One tyrosine, carried on a loop of the target, gathered more of the starting binder's side chains than any other residue of the site. The target was a DUF1653 domain-containing protein from Faecalibaculum rodentium, possibly just one domain of it, and the binder was a nanobody of 126 residues. The structures and binding outcomes described here all came from computation, and none was measured at the bench.

Target sequence: MKRELHVGRGYKHFCGKTYIPQKVVRNADNPEQLMVVYCYPNAGEWWVRSLDEFMSEVDHDKYPYVKQKYRFECAEDEEQE

Starting nanobody: QVQLVESGGGLVQAGDSLRLSCAASGRLSDDYIIAWFRQAPGKEREFVAAIDLSDGDLYYADSVRGRFTISKDNAKNTVNLRMNSLKSEDTAIYYCAAINLKAEYSDERNDMAQYWGQGTQVTVSS

Predicted structure:
Amino acid sequence: MKRELHVGRGYKHFCGKTYIPQKVVRNADNPEQLMVVYCYPNAGEWWVRSLDEFMSEVDHDKYPYVKQKYRFECAEDEEQE
Amino acid sequence: QVQLVESGGGLVQAGDSLRLSCAASGRLSDDYIIAWFRQAPGKEREFVAAIDLSDGDLYYADSVRGRFTISKDNAKNTVNLRMNSLKSEDTAIYYCAAINLKAEYSDERNDMAQYWGQGTQVTVSS
């Protein structure tokens, strides 16, 4: 099942931090590419990443000790079958 | 506040064995993964082996699988890396790291490690 991005909800990155997506925007140089603008809750970190990469799986060859399936996981994802 | 100190490095010949130890000065909770990384001159730091203290799961890079063994010594509060059948390609500075994937201050740029040791040199001559 394809995952859906939930703006405003907490997404736990596999590094341990929880980030909150704020907006989905277009890349002006490639408008078919959607980008996710997200932040760490204390306003010190703002990041942008493609939607595809935000929703993608962890590279377990690089991080074999990470058990989390997706690079960013939301609690709602755990409730899906 | 955890300090990690590596020991056991040295100069050895190809085919020899070495044992590295990572001693922790503070209590390591079951939330930590203790990992070894290495960095050869001119190369990026690379993962070697890890033990997940919460469940005892072990992880190895393909380049060392079957030759290196990671284990925890509870009596000494150390994590050890037994390195057998050493090759010249294993020459590097070896770093011990403590990774807490539940802590909010870990980040991807430091391989998610909260604490790093200072490193111990392993040199394998042919």

Numbering runs sequentially along each chain and follows no antibody scheme. The tyrosine was target Tyr65, contacted by the binder's Ile33 in CDR1, Phe47 in the framework, Tyr59 in CDR2, and Ile99, Asp111 and Met112 in CDR3. Nearby, three CDR2 aspartates paired with target Lys67. All mutations were in the binder, and each mutant was built on and compared with the best design so far, initially the starting nanobody.

## Mutant 1

The first mutant changed isoleucine 33 to arginine, tyrosine 59 to phenylalanine and isoleucine 99 to leucine. All three original side chains lay against target Tyr65, and Tyr59 also met target Pro64. Predicted affinity decreased, and no reliable pose emerged. A charge beside an aromatic ring's greasy contacts may have been unwelcome, though the three effects could not be separated.

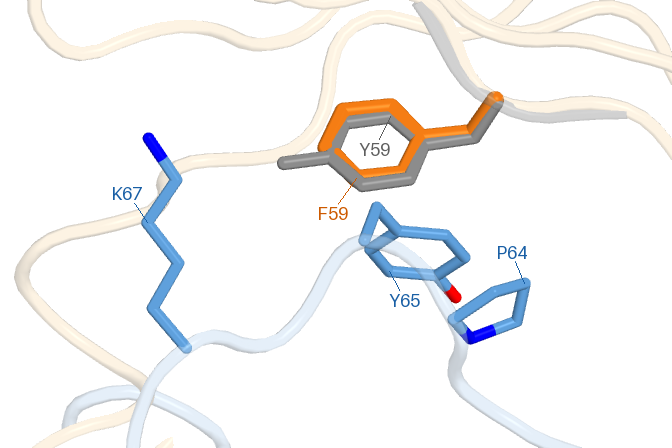
Tyrosine 59 to phenylalanine, overlaid on the earlier pose near target Pro64, Tyr65 and Lys67, with the old side chain gray, the new one orange and target residues blue. Each close-up shows one of several predicted models, with close polar atoms joined by dashes; a bond that most other predictions lack is treated as absent in the text.

## Mutant 2

Next came isoleucine 33 to valine, tyrosine 59 to aspartate and serine 106 to threonine. The first two positions covered target Tyr65, while Ser106 in CDR3 grazed target Cys15 and Lys17. This mutant was predicted to bind more weakly. Its placement was uncertain, but two smaller side chains would plausibly leave Tyr65 less well covered.

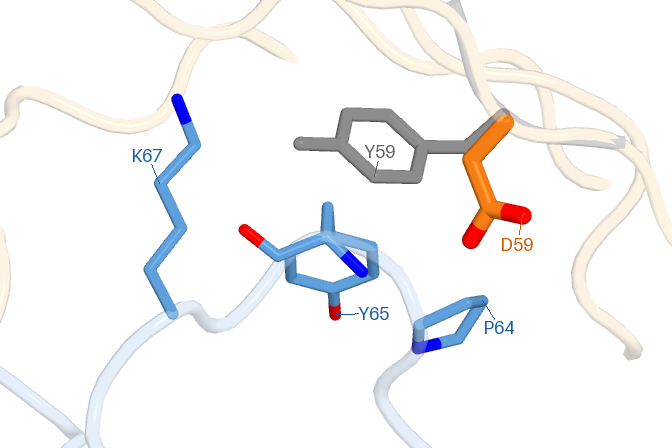
Tyrosine 59 to aspartate, overlaid on the earlier pose beside target Pro64, Tyr65 and Lys67.

## Mutant 3

Three CDR3 mutations went in together: leucine 101 to threonine, serine 106 to valine and glutamate 108 to arginine. Leu101 had rested on target Val66 and Ser106 made only glancing contact, whereas Glu108 lay against target His13 and Phe14 and paired with Arg71. The calculation disfavored the combination and gave no dependable pose. Turning a salt bridge into two facing positive charges was one likely cost.

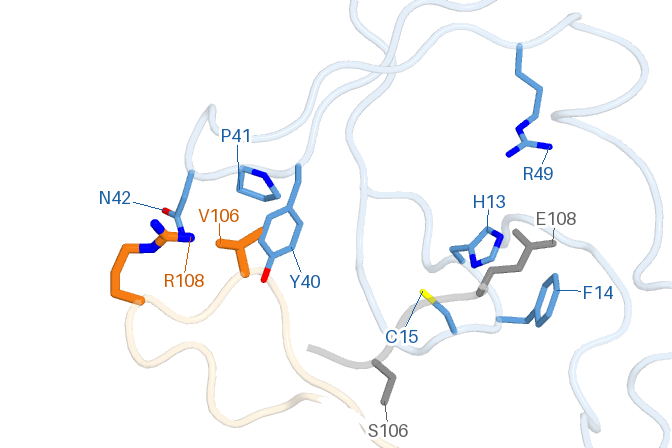
Glutamate 108 to arginine and serine 106 to valine, overlaid on the earlier pose near target His13, Phe14, Cys15 and Arg49.

## Mutant 4

This mutant took isoleucine 99 to valine, leucine 101 to tyrosine and glutamate 108 to aspartate, altering the partners of target Tyr65, Val66 and Arg71, respectively. Predicted affinity fell, and the binder could not be placed with confidence. Valine and aspartate each preserved the original chemistry with one carbon fewer, so reach may have mattered.

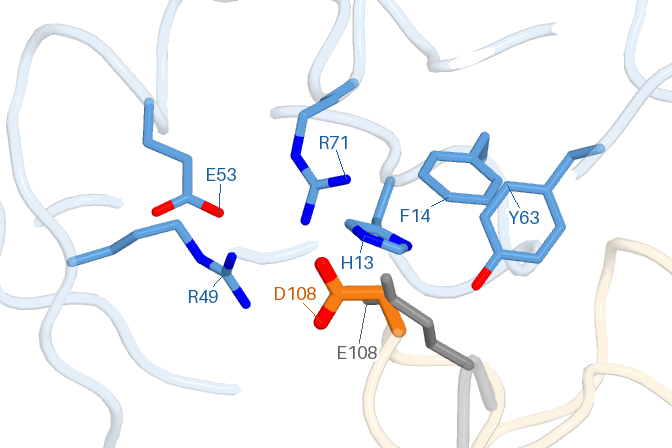
Glutamate 108 to aspartate, overlaid on the earlier pose near target His13, Phe14, Arg49 and Arg71.

## Mutant 5

Here the mutations were aspartate 55 to serine, leucine 101 to phenylalanine and aspartate 107 to serine. Asp55 had formed a salt bridge with target Lys67, Leu101 met target Val66, and Asp107 brushed target Cys15. Weaker binding was predicted, with no trustworthy pose. Removing a partner of the lysine could have contributed.

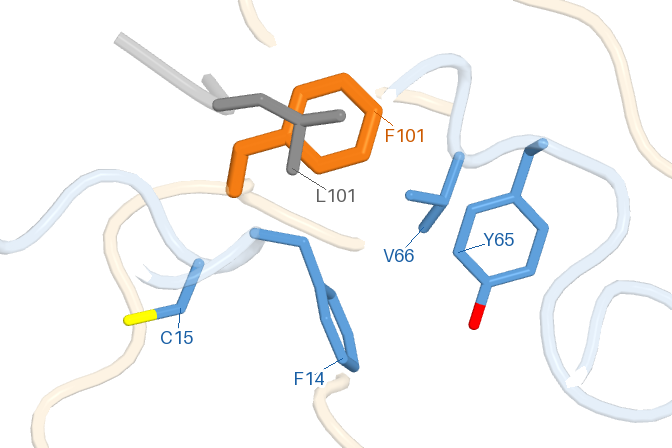
Leucine 101 to phenylalanine, with target Phe14, Cys15, Tyr65 and Val66.

## Mutant 6

Two CDR3 positions changed, alanine 103 to glycine and tyrosine 105 to glutamate. Ala103 had skimmed target Cys15, Gly16 and Lys17, and Tyr105 only the lysine. Predicted affinity increased, making this the best design so far.

Gly103 still touched lightly and Glu105 found no steady partner, so the differences lay elsewhere. Binder Tyr59 gained a hydrogen bond to target Lys67, the Ser106 backbone bonded to target Lys17, and Asp107 settled on target Trp47, while Asp111 and Met112 let go of target Tyr65. The two mutations probably allowed CDR3 to reseat itself.

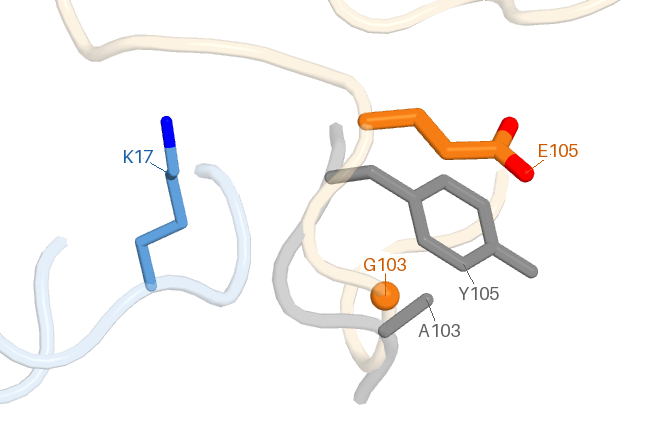
Alanine 103 to glycine and tyrosine 105 to glutamate, with target Lys17.

## Mutant 7

Onto mutant 6 went aspartate 55 to glutamate, glycine 103 to leucine and arginine 109 to lysine. Asp55 had paired with target Lys67, Gly103 lay lightly along target residues 15 to 17, and Arg109 rested on target Trp47. Predicted affinity fell sharply, leaving no credible pose. Since both charges were conserved, bulk at 103 was the natural suspect, though an unproven one.

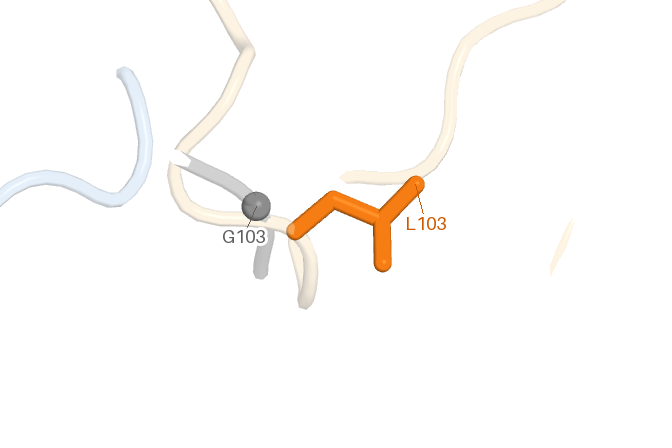
Glycine 103 to leucine, with no target residue near enough to be drawn.

## Mutant 8

The next set was aspartate 57 to tryptophan, leucine 101 to tyrosine and serine 106 to glycine. These residues had supplied a salt bridge to target Lys67, packing on target Val66 and a backbone hydrogen bond to target Lys17. The calculation strongly disfavored the mutant and could not settle its position. Losing an acid while adding two large rings may have been too much to accommodate.

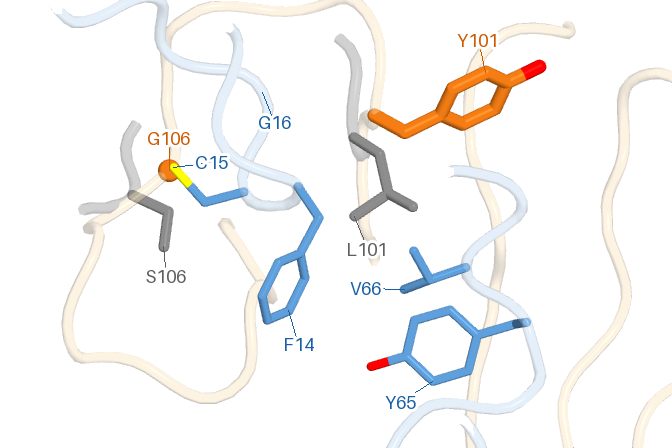
Leucine 101 to tyrosine and serine 106 to glycine, with target Phe14, Cys15, Gly16, Tyr65 and Val66.

## Mutant 9

Serine 106 to phenylalanine was paired with methionine 112 to glycine. The serine's backbone had bonded to target Lys17, and the methionine lay across target Phe14, Cys15 and Tyr63. Predicted affinity decreased.

Phe106 took over the packing on Phe14 and Cys15, and Gly112 held nothing steadily. Binder Tyr59, Asp107 and Glu108 lost contacts with target Lys67, Trp47 and Tyr19, respectively, suggesting that the ring's new seat came at the expense of the wider interface.

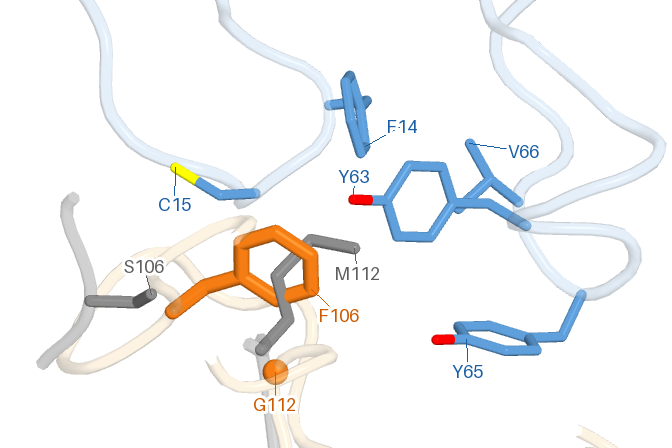
Serine 106 to phenylalanine and methionine 112 to glycine, with target Phe14, Cys15, Tyr63 and Tyr65.

## Mutant 10

Two acids were replaced, aspartate 52 to isoleucine and aspartate 107 to proline. Asp52 had paired with target Lys67, while Asp107 sat on target Trp47 close to the like charge of Glu45. The mutant was predicted to bind much more weakly, and its pose was unresolved. Any relief of repulsion was presumably outweighed by the missing salt bridge or by proline's constraint on the loop.

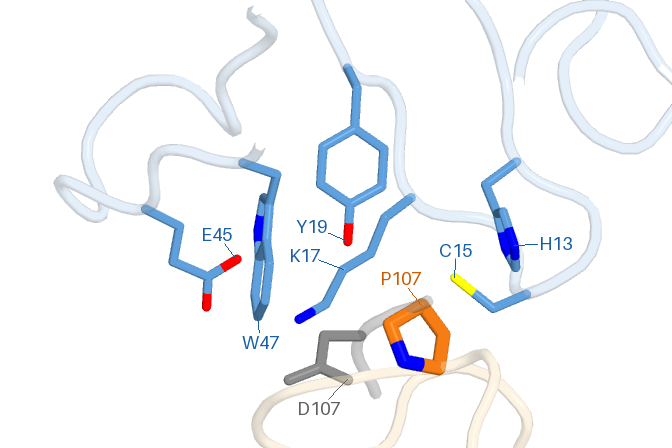
Aspartate 107 to proline, with target Lys17, Tyr19, Glu45 and Trp47.

## Mutant 11

This mutant combined isoleucine 33 to tryptophan with serine 106 to tyrosine, at residues that had contacted target Tyr65 and Lys17, respectively. Predicted affinity dropped steeply. Without a reliable pose, crowding by one or both rings remained only a guess.

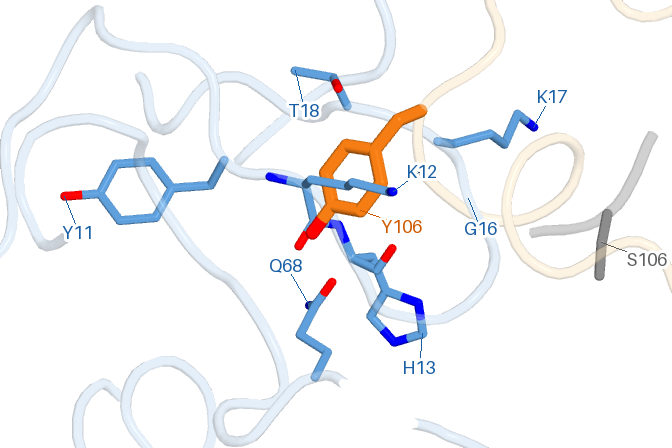
Serine 106 to tyrosine, overlaid on the earlier pose near target His13, Gly16 and Lys17.

## Mutant 12

The mutations were glutamate 104 to tryptophan and glutamate 108 to tyrosine. Glu104 had packed and hydrogen-bonded against target Tyr40. Glu108 by now occupied a pocket of target His13, Tyr19, Tyr38, Trp47 and Phe72, with salt bridges to Arg49 and Arg71. Predicted affinity was essentially unchanged, and mutant 6 was kept.

The pose shifted, however. Trp104 landed on target Phe14, Tyr63 and Tyr65, Tyr108 made no lasting contact, and the binder's holds on target Lys17 and Trp47 lapsed. New aromatic packing apparently offset the lost polar network.

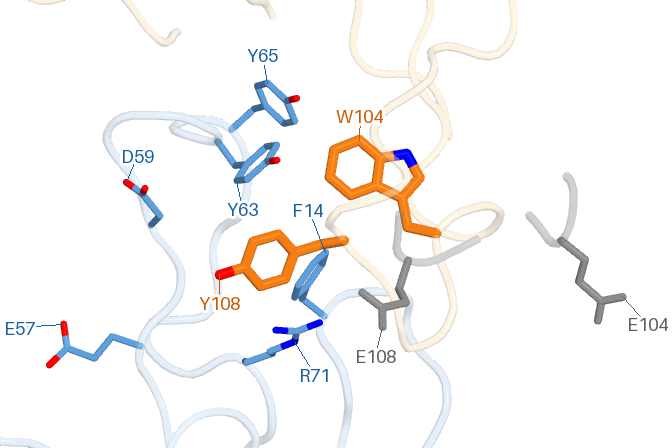
Glutamate 104 to tryptophan and glutamate 108 to tyrosine, with the old binder overlaid on the new pose near target Phe14, Tyr63, Tyr65 and Arg71.

## Mutant 13

CDR2 received aspartate 55 to histidine and tyrosine 59 to alanine. Both original residues had engaged target Lys67, and the tyrosine also covered target Pro64 and Tyr65. Much weaker binding was predicted, with no convincing pose. Stripping a charge and a ring from the same target loop was the probable cause.

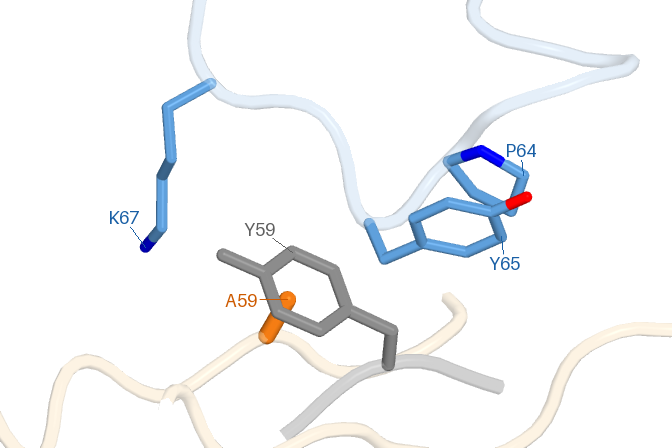
Tyrosine 59 to alanine, with target Pro64, Tyr65 and Lys67.

## Mutant 14

Tyrosine 59 to tryptophan came with isoleucine 99 to leucine and glycine 103 to valine. The first two positions flanked target Tyr65, and the glycine lay beside target residues 15 to 17. The calculation strongly disfavored this mutant, whose placement stayed uncertain. As in mutant 7, a sizeable side chain at 103 may have interfered, though the packing around Tyr65 also changed.

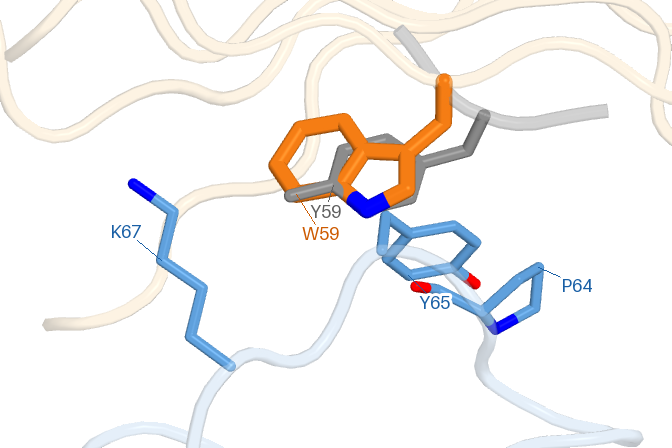
Tyrosine 59 to tryptophan, with target Pro64, Tyr65 and Lys67.

## Mutant 15

This set was aspartate 57 to glutamate, serine 106 to glutamate and aspartate 111 to phenylalanine. Asp57 had paired with target Lys67, the Ser106 backbone bonded to target Lys17, and Asp111 had no steady partner. The mutant was predicted to bind more tightly and became the best design so far.

Glu57 kept its salt bridge. Glu106 formed one with Lys17, packed on target Cys15 and hydrogen-bonded to target Tyr19, despite the nearby target Glu45. Phe111 lay against target Lys62 and Tyr63, its backbone bonding to Tyr65, and Gly103 made a backbone bond with Cys15. Together these gains seemed to outweigh the bonds lost from binder Asp52, Tyr59 and Glu104.

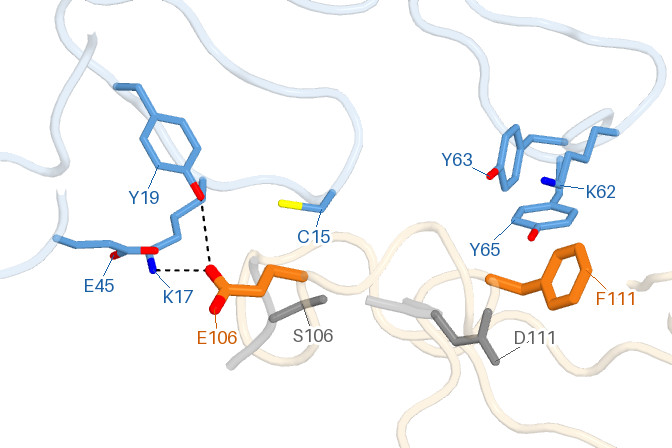
Serine 106 to glutamate and aspartate 111 to phenylalanine, with target Lys17, Tyr19, Glu45, Lys62, Tyr63 and Tyr65.

## Mutant 16

Mutant 15 was given glutamate 104 to glycine and methionine 112 to glycine. Glu104 no longer held the target steadily, but Met112 still covered target Phe14, Cys15 and Tyr63. Predicted affinity rose, and this became the best design so far.

Both glycines touched only lightly. Binder Leu101 now packed on target Cys15, Lys102 bonded to it backbone to backbone, and Asp52 regained target Lys67, although Glu106 lost its bond to target Tyr19. The trimmed loop probably lay closer along the target's main chain. Gly112 had also appeared in the disfavored mutant 9, so its value may have depended on its neighbors.

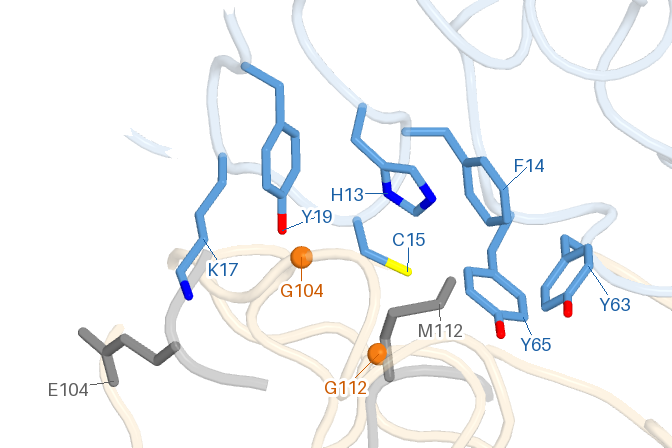
Glutamate 104 to glycine and methionine 112 to glycine, with target His13, Phe14, Cys15, Lys17 and Tyr63.

## Mutant 17

Three hydrophobic exchanges followed on mutant 16: isoleucine 33 to valine, isoleucine 99 to phenylalanine and leucine 101 to isoleucine. Both isoleucines had packed on target Tyr65, and the leucine on target Cys15. Predicted affinity decreased greatly.

Val33 stayed on Tyr65, joined by binder Ala50, but Phe99 packed on Cys15 instead. Ile101 merely grazed the target, and Lys102 lost its backbone bond. The ring may have displaced the neighboring stretch of CDR3.

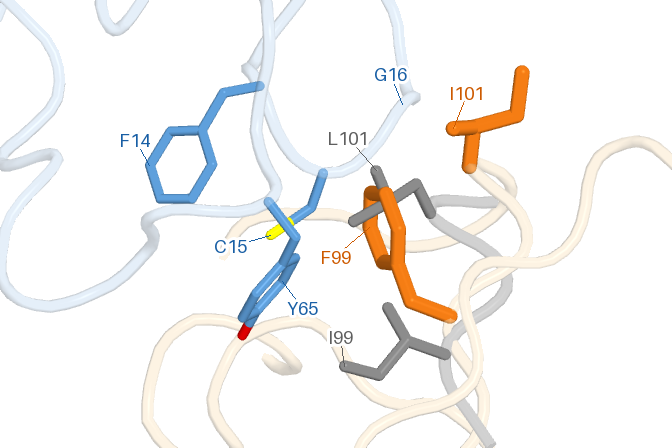
Isoleucine 99 to phenylalanine and leucine 101 to isoleucine, with target Phe14, Cys15, Gly16 and Tyr65.

## Mutant 18

Glycine 103 to threonine was combined with glutamate 108 to tryptophan. The glycine had made backbone bonds with target Cys15, Gly16 and Lys17. The glutamate had engaged target His13, Phe14 and Tyr63 and paired with both Arg49 and Arg71. This mutant was predicted to bind far more weakly.

Thr103 only brushed Cys15, and Trp108 retained just a backbone bond to Tyr63. Binder Gly104 picked up a bond to Cys15, but Lys102 and Glu105 lost contacts. Disrupted backbone pairing and missing salt bridges probably both contributed.

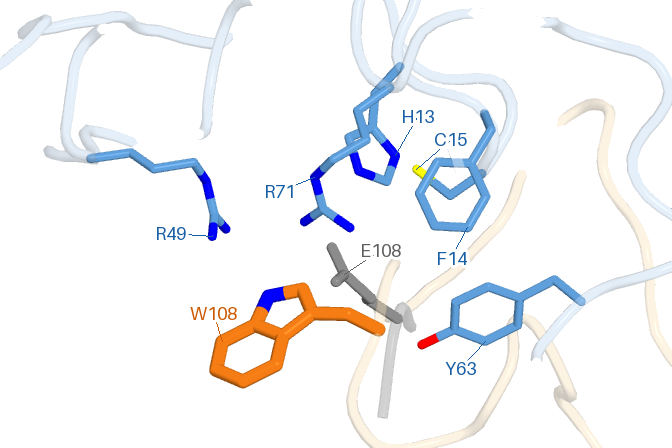
Glutamate 108 to tryptophan, with target His13, Phe14, Arg49, Tyr63 and Arg71.

## Mutant 19

The mutations here were serine 54 to glycine, glutamate 105 to tyrosine and phenylalanine 111 to glycine. Ser54 in CDR2 had no steady contact, and Phe111 lay on target Lys62 and Tyr63. Glu105 now filled the pocket of target His13, Tyr19, Tyr38 and Trp47, hydrogen-bonding to both tyrosines and pairing with Arg49. Predicted affinity fell.

Gly54 still held nothing, Tyr105 only skimmed target Cys15, Lys17 and Glu45, and Gly111 kept just its backbone bond to target Tyr65. Backbone bonds from binder Lys102 and Gly103 also lapsed. The vacated pocket and the missing phenylalanine ring were the likeliest costs.

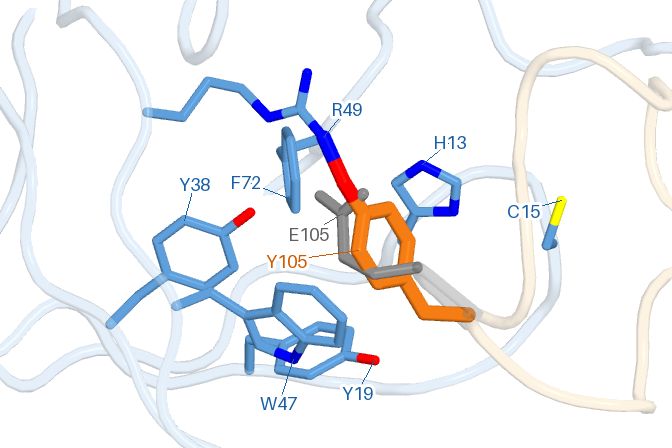
Glutamate 105 to tyrosine, with target His13, Tyr19, Tyr38, Trp47 and Arg49.

## The resulting design

The best design overall was mutant 16, carrying Glu57, Gly103, Gly104, Glu105, Glu106, Phe111 and Gly112. It was predicted to bind far more tightly than the starting nanobody, with a confidently modelled interface.

Final sequence: QVQLVESGGGLVQAGDSLRLSCAASGRLSDDYIIAWFRQAPGKEREFVAAIDLSDGELYYADSVRGRFTISKDNAKNTVNLRMNSLKSEDTAIYYCAAINLKGGEEDERNFGAQYWGQGTQVTVSS

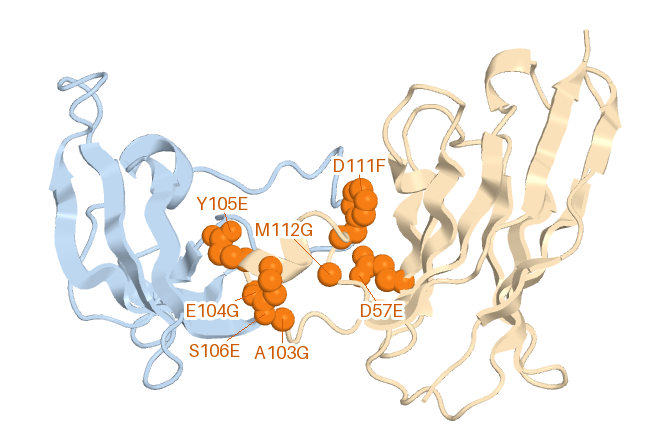
The final complex, with the target pale blue, the binder pale orange and side chains that differ from the start as orange spheres.

## What this target wants

The predictions favored a hydrophobic cradle for target Tyr65, built from binder Ile33, Phe37, Phe47, Tyr59 and Ile99, with Phe111 alongside on target Lys62 and Tyr63. They also favored acids facing the target's basic residues: positions 52, 55 and 57 at Lys67, Glu106 at Lys17, Glu105 in the aromatic pocket by Arg49, and Glu108 at Arg49 and Arg71. Target residues 15 to 17 were best met by the binder's main chain, with Leu101 on Cys15 and glycines at 103 and 104.

The calculation disfavored mutants that reshaped the cradle, removed an acid from Lys67, or put a branched side chain at 103. Added aromatic rings were usually disfavored too, with Phe111 the only one carried forward, and replacing Glu108 at best broke even, in a shifted pose. Because mutations always came in groups, these are predicted preferences for combinations, and no single residue's contribution was isolated.